A Nanobody Against a Thermus SWIM-Type Domain: Reading an Interface Through Its Mutations

The target is a SWIM-type domain-containing protein from Thermus, and the sequence shown may be only one domain of it. SWIM domains are known as zinc-binding modules.

Target sequence: MPLKERLFQTLSKLEKAKALLGKVHPVAGMDGIFVVESEAQPGKRYLVDLEAETCTCPAYAQGKTRPCKHQVAVVLSLWLREKRERAQARTEARAAERPVA

The binder is a nanobody, numbered here sequentially along the chain rather than by an antibody scheme.

Starting binder: QVQLVESGGGLVQAGGSLRLSCAASGNIRNVEQNGWYRQTPGSQRELVATIERKNNNYAGNTNYVDSVKGRFTISGDNAKNTVYLQMSSLKPEDTAVYYCNLLVQLGDYTSYALYWGQGTQVTVSS

Structure prediction before any mutation:
């Protein structure tokens, strides 16, 4: 498959995952397991297990798409959280370096 | 607190059938989904089937991985708080420990709890 086509498929999946960022929820006491709300079927929820590399959505369960957009959304939400935490730590370090005195 | 106990596993010849049960006990409220998973030694636990729940009833939307579609059926009995996996046309590659789970929404809108059973061994001989 040509490079452009491969990258367009990846970018499309990332765009779908971006739309899910506010719909990713943790499972209490279990790192690496998340619930993702369905966009297509309101009220429906899918379970993503990062260690098992599974999702309960139809696309994943039927083997049509792996990883599915829900798995990508979970990973993307974690990656963005880490970016925010690094940026916040940098801001706090800079504040500590320049006291008002 | 919720406990899940799987049963119905065992040794069966290829082409045979088994029915797994997953009985839930404890304070069972706000259930979103039940699932069946399976695992072989040295591998990650893999999804087999899910069934959606609505108001703690088995509302009927099911999903299956391709390798079991048409051979396995997930179902439930609300009165017994029990989920079943009917397995037919069994193959040696279906040999695994089978686990059930229960996904419950907590009262804060955005948190969930997930419960797993202990597993039941299914062995399919040729």
């Amino acid at each position: 498959m040509p490079l452009k086509e491969r990258l367009f498929q990846t970018l499309s999946k990332l765009e779908k995952a971006k739309a899910l960022l506010g719909k990713v929820h943790p499972v209490a006491g279990m790192d690496g397991i998340f619930v993702v709300e369905s966009e297509a079927q309101p009220g429906k929820r899918y379970l993503v297990d990062l260690e098992a590399e599974t999702c309960t959505c139809p696309a994943y369960a039927q083997g049509k798409t792996r990883p599915c957009k829900h798995q990508v959304a979970v990973v993307l939400s974690l990656w963005l959280r880490e970016k925010r935490e690094r940026a916040q730590a940098r801001t706090e370090a800079r504040a500590a370096e320049r006291p008002v005195a | 607190q919720v406990q899940l106990v799987e049963s119905g596993g065992g040794l069966v010849q290829a082409g045979g059938s088994l029915r797994l049960s997953c009985a839930a006990s404890g304070n069972i409220r706000n259930v979103e989904q039940n699932g069946w998973y399976r695992q072989t030694p040295g591998s990650q636990r893999e999804l087999v089937a899910t069934i959606e729940r609505k108001n703690n009833n088995y509302a009927g939307n099911t999903n299956y991985v391709d390798s079991v579609k048409g051979r396995f059926t997930i179902s439930g009995d609300n009165a017994k708080n029990t989920v079943y996996l009917q397995m037919s046309s069994l193959k040696p590659e279906d040999t695994a420990v089978y686990y059930c789970n229960l996904l419950v929404q907590l009262g804060d809108y955005t948190s969930y709890a997930l419960y797993w059973g202990q597993g039941t061994q299914v062995t399919v001989s040729s």

Every structure and every outcome below is computed, not measured.

The site mixes several surfaces. Target M30, I33, V35 and L47 offer greasy side chains, H25 an aromatic ring, and K44 and R45 positive charge. T56, P58 and A61 extend the site into a loop and a helix. In the starting model, CDR3 covers the greasy part: binder L103 packs against V35, L114 against M30, I33 and L47, and Y112 against H25, V35 and R45. CDR2 and the framework reach K44, T56 and the helix.

1. What would you expect if T110P, in CDR3, were applied to the starting binder and then tested against the target?
Prediction: expect stronger binding, probably. T110 only grazes target H25 and P26, while P110 packs properly against H25. That firmer contact is a plausible source of the gain. P110 is carried forward in the running best.

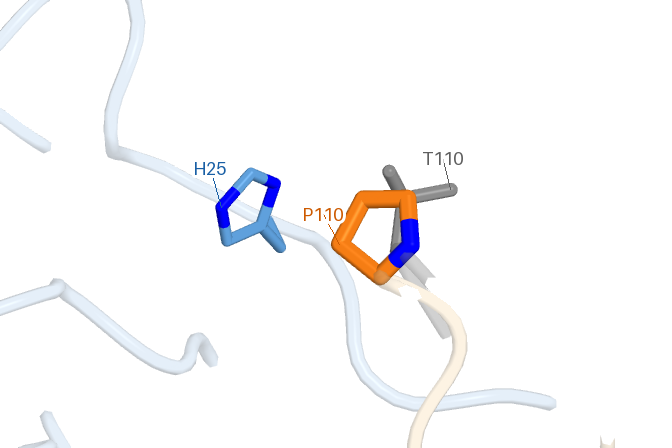
Close-up of T110P, with the old side chain gray, the new one orange and target residue H25 blue. Only one of the repeated predictions is pictured each time, with dashes for its possible hydrogen bonds; the description keeps to bonds found in a majority of the models.

2. Assume P110L is introduced in CDR3. Is binding to the target predicted to drop?
Prediction: yes, it is predicted to drop. P110 packs on target H25, but L110 merely brushes H25 and P26. Binder E32, in CDR1, also loses its packing and salt bridge with R45. Losing that pair of opposite charges probably hurts. The running best keeps P110.

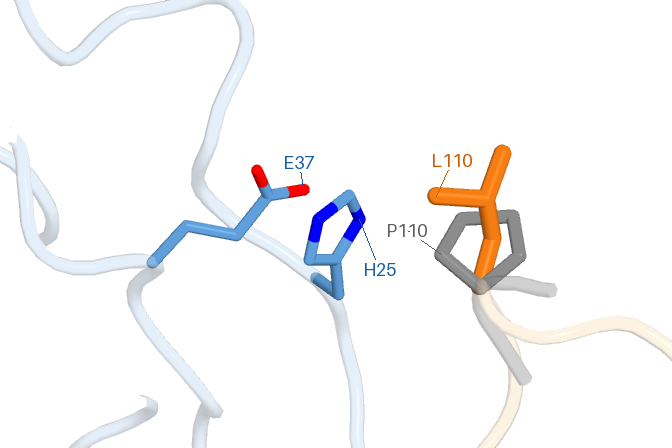
Close-up of P110L, with target residues H25 and E37.

3. Pick the right word for the binding of a candidate with E32G in CDR1 and P110L, Y112W and L114T in CDR3: stronger or weaker?
Prediction: weaker, by a wide margin. In the running best, E32 pairs with target R45, P110 packs on H25, Y112 covers H25, V35 and R45, and L114 sits against M30, I33 and L47. The model finds no trustworthy placement for the candidate, so its new contacts cannot be read. Glycine has no side chain to carry E32's charge, which may contribute, but the four effects are not separated. The running best stands.

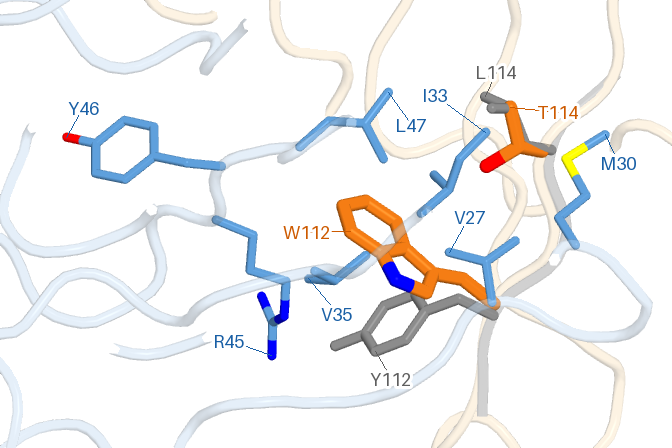
Close-up of Y112W and L114T, laid onto the earlier design's pose, with target residues V27, M30, I33, V35, R45, Y46 and L47.

4. Explain what P110T and L114N, both in CDR3, do together to the binding of the binder.
Prediction: they impair it severely. P110 gives up its place on target H25, and L114 its place on M30, I33 and L47; where the replacements would sit remains uncertain. Asparagine's polar amide is probably a poor match for that greasy patch, though the share due to P110T is unknown. Neither mutation is kept.

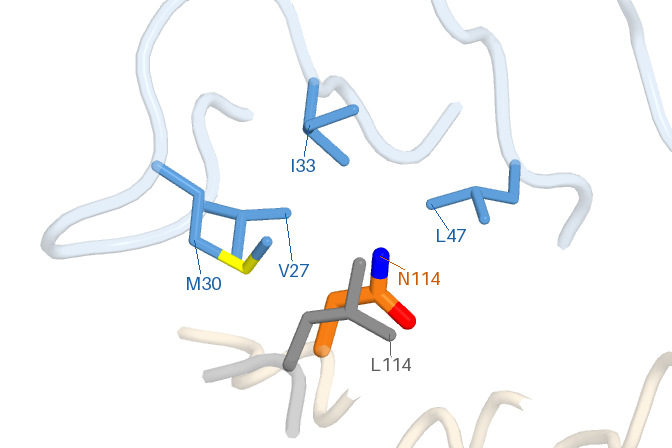
Close-up of L114N, with target residues V27, M30, I33 and L47.

5. How does the set E32L in CDR1, E52D in CDR2, and Y109P and Y112F in CDR3 look for binding?
Prediction: unremarkable, with binding about unchanged. L32 still packs on target R45 but has no charge for the salt bridge. D52 keeps E52's packing on K44 and adds a salt bridge. P109 loses Y109's hydrogen bond to E37, and P110 loses its packing on H25. F112 keeps Y112's packing on H25, V35 and R45 and its backbone pairing with A28, without the hydrogen bond to R45. Gains and losses may cancel. The running best is unchanged.

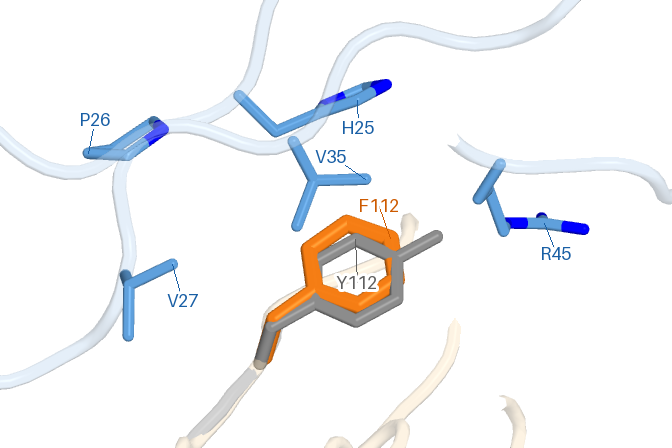
Close-up of Y112F, with target residues H25, P26, V27, V35 and R45.

6. Up, down, or flat: binding after E32N in CDR1, T50S and E52D in CDR2, and Y112M in CDR3?
Prediction: down, and steeply. The original side chains hold a salt bridge to target R45 (E32), packing on T56 (T50) and K44 (E52), and the aromatic contacts of Y112 with H25, V35 and R45. No reliable pose emerges to show what replaces them. Methionine lacks an aromatic ring and asparagine lacks a charge; either may matter, but the set cannot say which. None is kept.

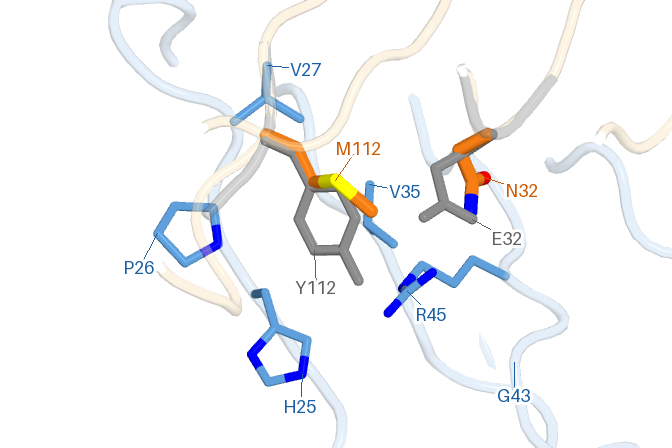
Close-up of Y112M and E32N, with target residues H25, P26, V27, V35, G43 and R45.

7. What would you expect if Y112K and L114Y, both in CDR3, were applied to the running best and then tested against the target?
Prediction: expect much weaker binding, likely. Y112 packs on target H25, V35 and R45, and L114 on M30, I33 and L47. The computed placement of the candidate is too unsure to interpret. Lysine would bring positive charge to a spot beside R45, a likely source of repulsion, though L114Y may share the blame. The running best stays.

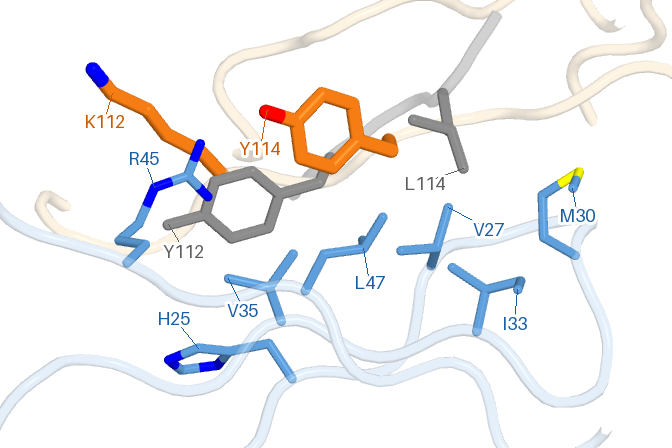
Close-up of L114Y and Y112K, with target residues H25, V27, M30, I33, V35, R45 and L47.

8. Assume L106D, Y112P, A113L and L114W are introduced, all in CDR3. Is binding to the target predicted to drop?
Prediction: yes, by a large amount. L106 and A113 only skim target A28 and V27, whereas Y112 and L114 make broad contacts with the aromatic and greasy part of the site. The candidate's own interface is not resolved with any confidence. Proline cannot supply the aromatic ring of Y112, a probable weakness, but four mutations arrive together. All are dropped.

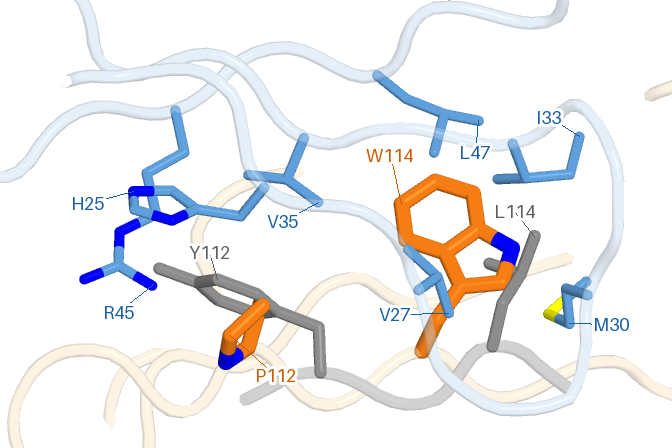
Close-up of Y112P and L114W, with target residues H25, V27, M30, I33, V35, R45 and L47.

9. Pick the right word for the binding of the N101H and L106T candidate, both mutations in CDR3: stronger or weaker?
Prediction: neither; about equal. N101 lightly touches target L47, and H101 does the same. L106 grazes A28, and T106 has no lasting contact. Both positions probably matter little because they start with so little contact. Binder Q33 gains packing and a hydrogen bond with T56, and Y37 a hydrogen bond with T54, yet no overall benefit appears. The running best is unchanged.

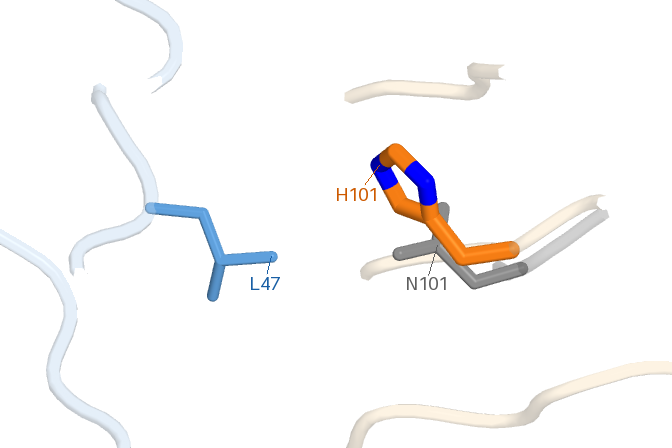
Close-up of N101H, with target residue L47.

10. Explain what E52D in CDR2 and Y112F in CDR3 do together to the binding of the binder.
Prediction: they enhance it. F112 keeps the packing on target H25, V35 and R45 and the backbone pairing with A28, giving up only Y112's hydrogen bond to R45. D52 touches K44 more lightly than E52. Elsewhere, Y109 gains a hydrogen bond to H25 and G60 a backbone one to K44, though K54 now lies near the like-charged R45. The aromatic ring at 112 probably matters more than its hydroxyl, but the pair is not separated. Both mutations join the running best.

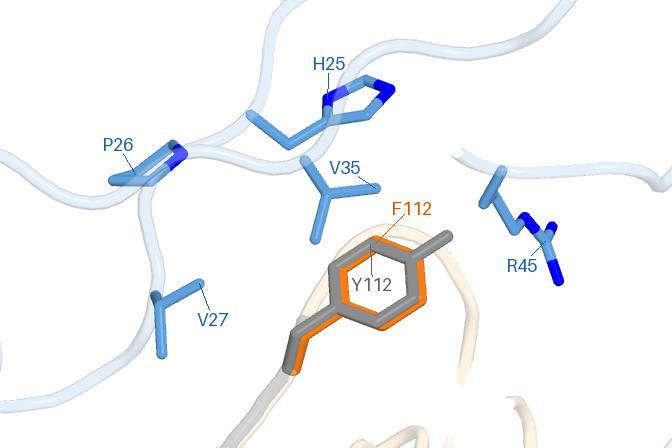
Close-up of Y112F, with target residues H25, P26, V27, V35 and R45.

11. How does Y109P, in CDR3, look for binding?
Prediction: poor; binding deteriorates. Y109 packs on target H25, E37 and R45 and hydrogen-bonds to H25 and E37, while P109 holds no steady contact. Binder E32 also stops packing on R45, and G60 loses its backbone hydrogen bond to K44. These wider losses may explain the drop. Y109 remains.

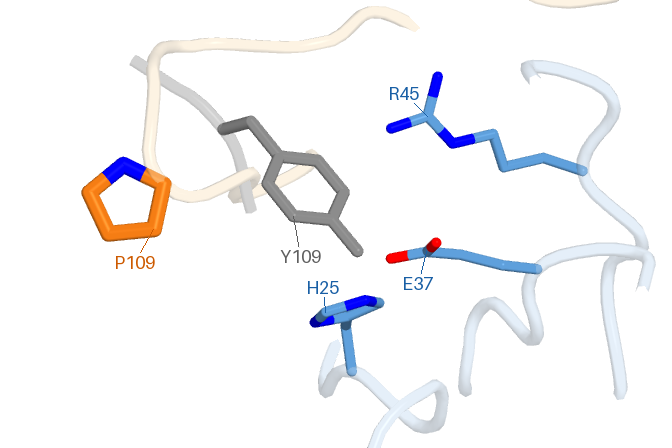
Close-up of Y109P, with target residues H25, E37 and R45.

12. Up, down, or flat: binding after L114F, in CDR3?
Prediction: down. F114 still packs on target M30, I33 and L47, as L114 does. Binder Y37 even gains packing and a hydrogen bond with T54, and L103 adds packing on L47. The contacts therefore do not explain the loss; the bulkier ring may simply fit less well. L114 remains.

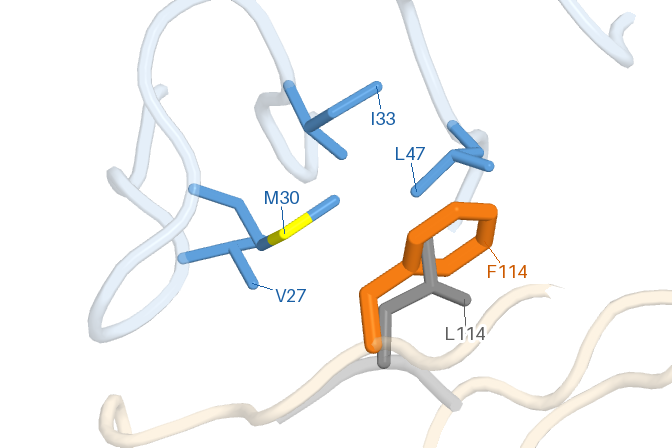
Close-up of L114F, with target residues V27, M30, I33 and L47.

13. What would you expect if E32Q in CDR1, T50D and K54F in CDR2, and Q105M in CDR3 were applied to the running best and then tested against the target?
Prediction: expect weaker binding, likely. Q32 replaces the salt bridge to target R45 with a hydrogen bond. D50 leaves T56 for a salt bridge with K44, and D52 now packs on K44. F54 removes a like charge near R45 but finds no steady partner, and M105 loses a light touch on R45. Binder N63 lets go of C57 and P58, and G60 of K44. These losses probably outweigh the gains, with no single mutation identified as the cause. The running best holds.

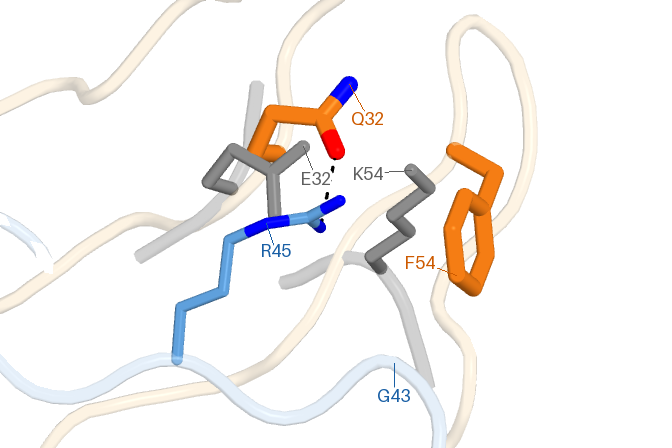
Close-up of E32Q and K54F, with target residues G43 and R45.

14. Assume E32R is introduced in CDR1. Is binding to the target predicted to drop?
Prediction: yes, by a large amount. E32 packs on target R45 and forms a salt bridge with it; R32 still packs there but sets positive charge against positive charge. Since this mutation acts alone, that repulsion is the likely cause. New contacts from D52 to K44 and N61 to Q41 do not compensate. E32 stays.

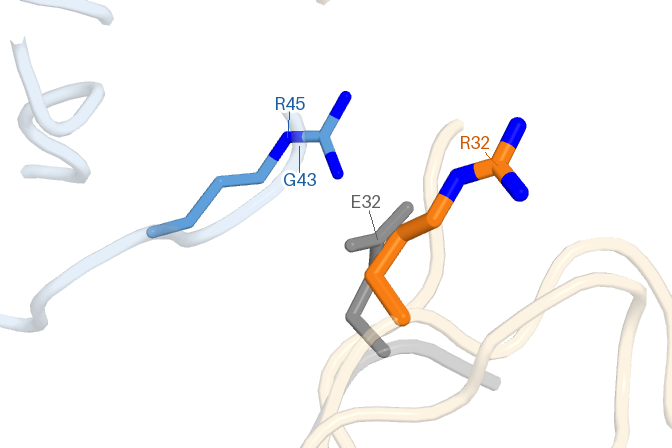
Close-up of E32R, with target residues G43 and R45.

15. Pick the right word for the binding of the L114P candidate, mutated in CDR3: stronger or weaker?
Prediction: weaker, and greatly so. L114 packs on target M30, I33 and L47, but the proline version yields no pose worth trusting. Proline's smaller side chain probably fills the greasy patch less well. With one mutation, the loss belongs to this change. L114 is retained.

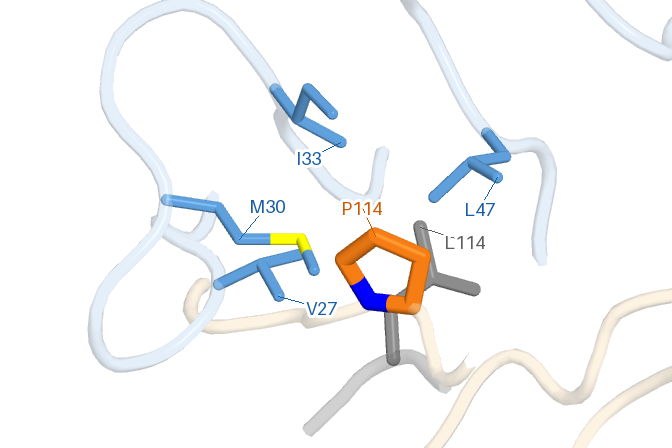
Close-up of L114P, laid onto the earlier design's pose, with target residues V27, M30, I33 and L47.

16. Explain what D52L in CDR2 and L103W in CDR3 do together to the binding of the binder.
Prediction: they impair it badly. D52 lies lightly against target K44, and L103 packs on V35; the candidate's arrangement is left undetermined. Tryptophan is much larger than leucine and may not fit against V35, but losing D52's negative charge could matter too. The running best keeps D52 and L103.

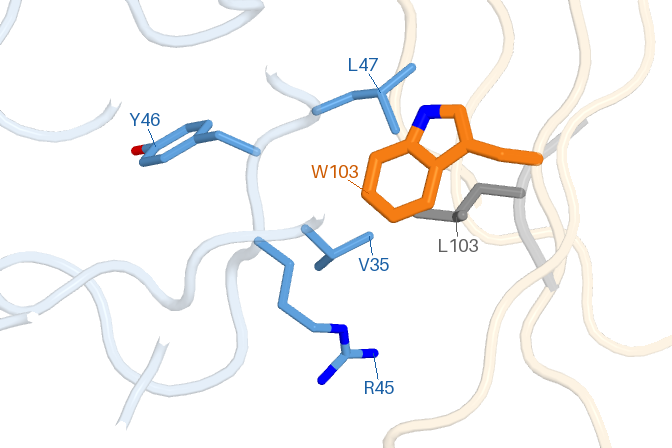
Close-up of L103W, with target residues V35, R45, Y46 and L47.

17. How does Y109L, in CDR3, look for binding?
Prediction: unremarkable, with binding about unchanged. Y109's packing on target H25, E37 and R45 and its hydrogen bonds to H25 and E37 all vanish, and L109 makes no steady contact. Those contacts are probably worth little overall, so the drop with Y109P may owe more to proline itself. Y109 stays for now.

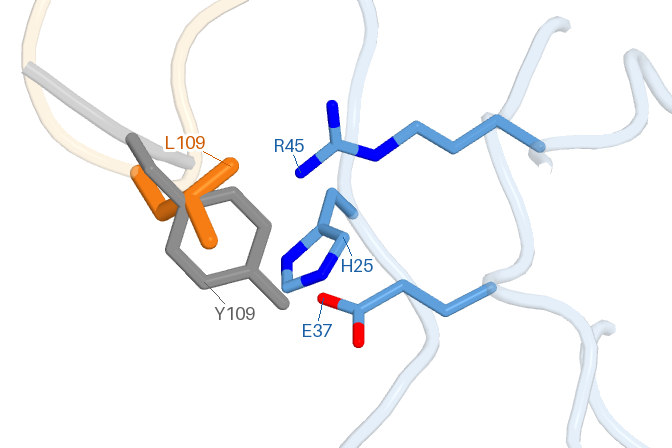
Close-up of Y109L, with target residues H25, E37 and R45.

18. Up, down, or flat: binding after Q33M in CDR1 and D108S, Y109P and P110T in CDR3?
Prediction: up. M33 trades Q33's hydrogen bond to the backbone of target R45 for packing on T56. S108, like D108, has no steady contact. P109 loses Y109's contacts, but its backbone hydrogen-bonds to R45. T110 packs on H25 as P110 does, and binder Y58 adds packing on Q41. Y109P alone lowers predicted binding, so its partners probably offset that cost, though which one does so is unknown. All four mutations enter the running best.

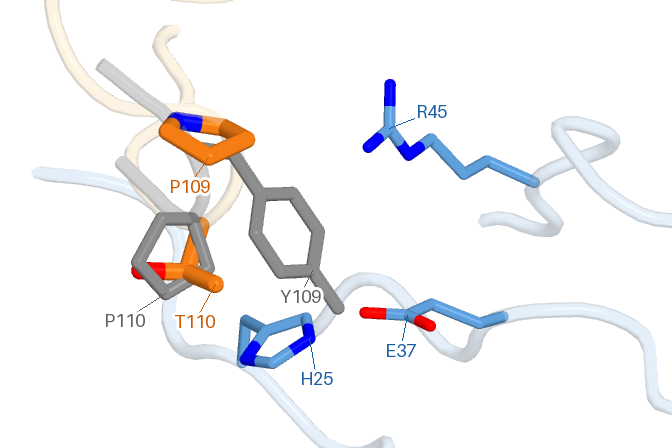
Close-up of Y109P and P110T, with target residues H25, E37 and R45.

19. What would you expect if T50K and Y58F in CDR2 and L103E and P109A in CDR3 were applied to the running best and then tested against the target?
Prediction: expect much weaker binding, likely. T50 packs on target T56, L103 on V35, and P109's backbone bonds to R45. Y58 packs on Q41, P42, G43 and K44 and hydrogen-bonds to the backbone of P42. The candidate settles into no dependable arrangement. A charged glutamate is probably ill suited to greasy V35, but the four effects stay entangled. None is kept.

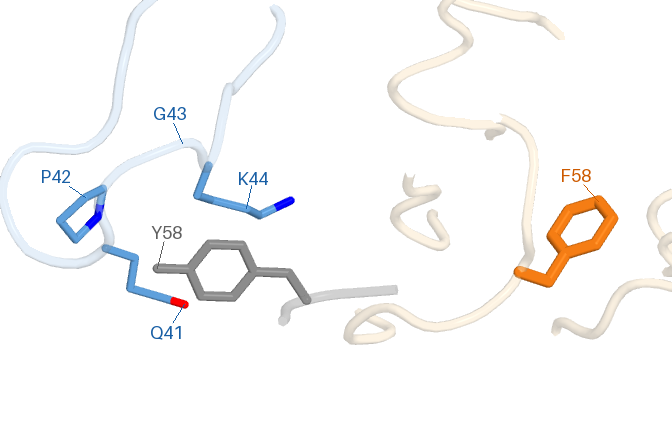
Close-up of Y58F, laid onto the earlier design's pose, with target residues Q41, P42, G43 and K44.

The overall best is the candidate from paragraph 18, predicted to bind far more strongly than the starting binder. It differs from the start by Q33M, E52D, D108S, Y109P and Y112F; position 110 is threonine again.

Final binder: QVQLVESGGGLVQAGGSLRLSCAASGNIRNVEMNGWYRQTPGSQRELVATIDRKNNNYAGNTNYVDSVKGRFTISGDNAKNTVYLQMSSLKPEDTAVYYCNLLVQLGSPTSFALYWGQGTQVTVSS

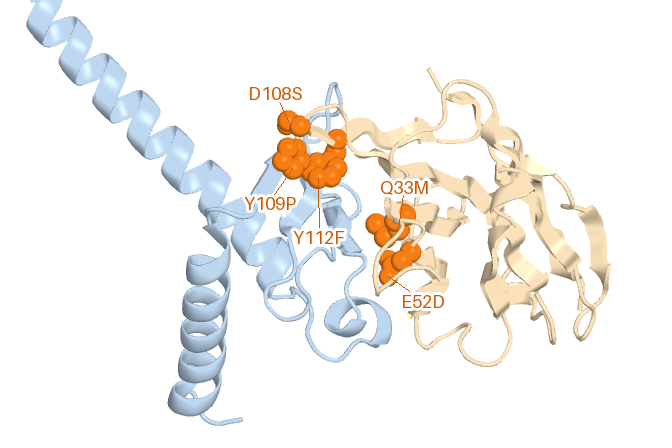
The whole final complex, with the target pale blue, the binder pale orange, and the side chains that differ from the start shown as orange spheres.

What does this target want from a binder? The predictions favor a greasy, well-fitted CDR3 core. Position 114 calls for leucine against target M30, I33 and L47: phenylalanine and proline each lower predicted binding on their own, and every set replacing L114 with a polar or bulkier residue fares far worse. Leucine at 103, against V35, also looks worth keeping, though tryptophan and glutamate there were tried only alongside other mutations. Position 112 favors an aromatic ring on H25, V35 and R45. Phenylalanine serves in the improved pair, while the sets carrying lysine, methionine, proline or tryptophan all do far worse.

Charge matters at the edges. Position 32 favors a negative side chain facing R45, and arginine there is the clearest thing to avoid. Aspartate at 52 suits K44, forming a salt bridge in the final model, though its own contribution is not isolated. In CDR2, Y58 and T50 keep useful contacts with the Q41 to K44 loop and T56, but their value is likewise untested alone.

Position 110 favors a compact residue that packs on H25. Proline does this, as does threonine in the final setting, whereas leucine loses the contact. Position 109 depends on its surroundings: proline hurts alone yet appears in the best combination. The framework contacts of Q44, N63, V65 and D66 with the E51 to Q62 stretch were never mutated; they are sensible to preserve, but their importance remains an open question.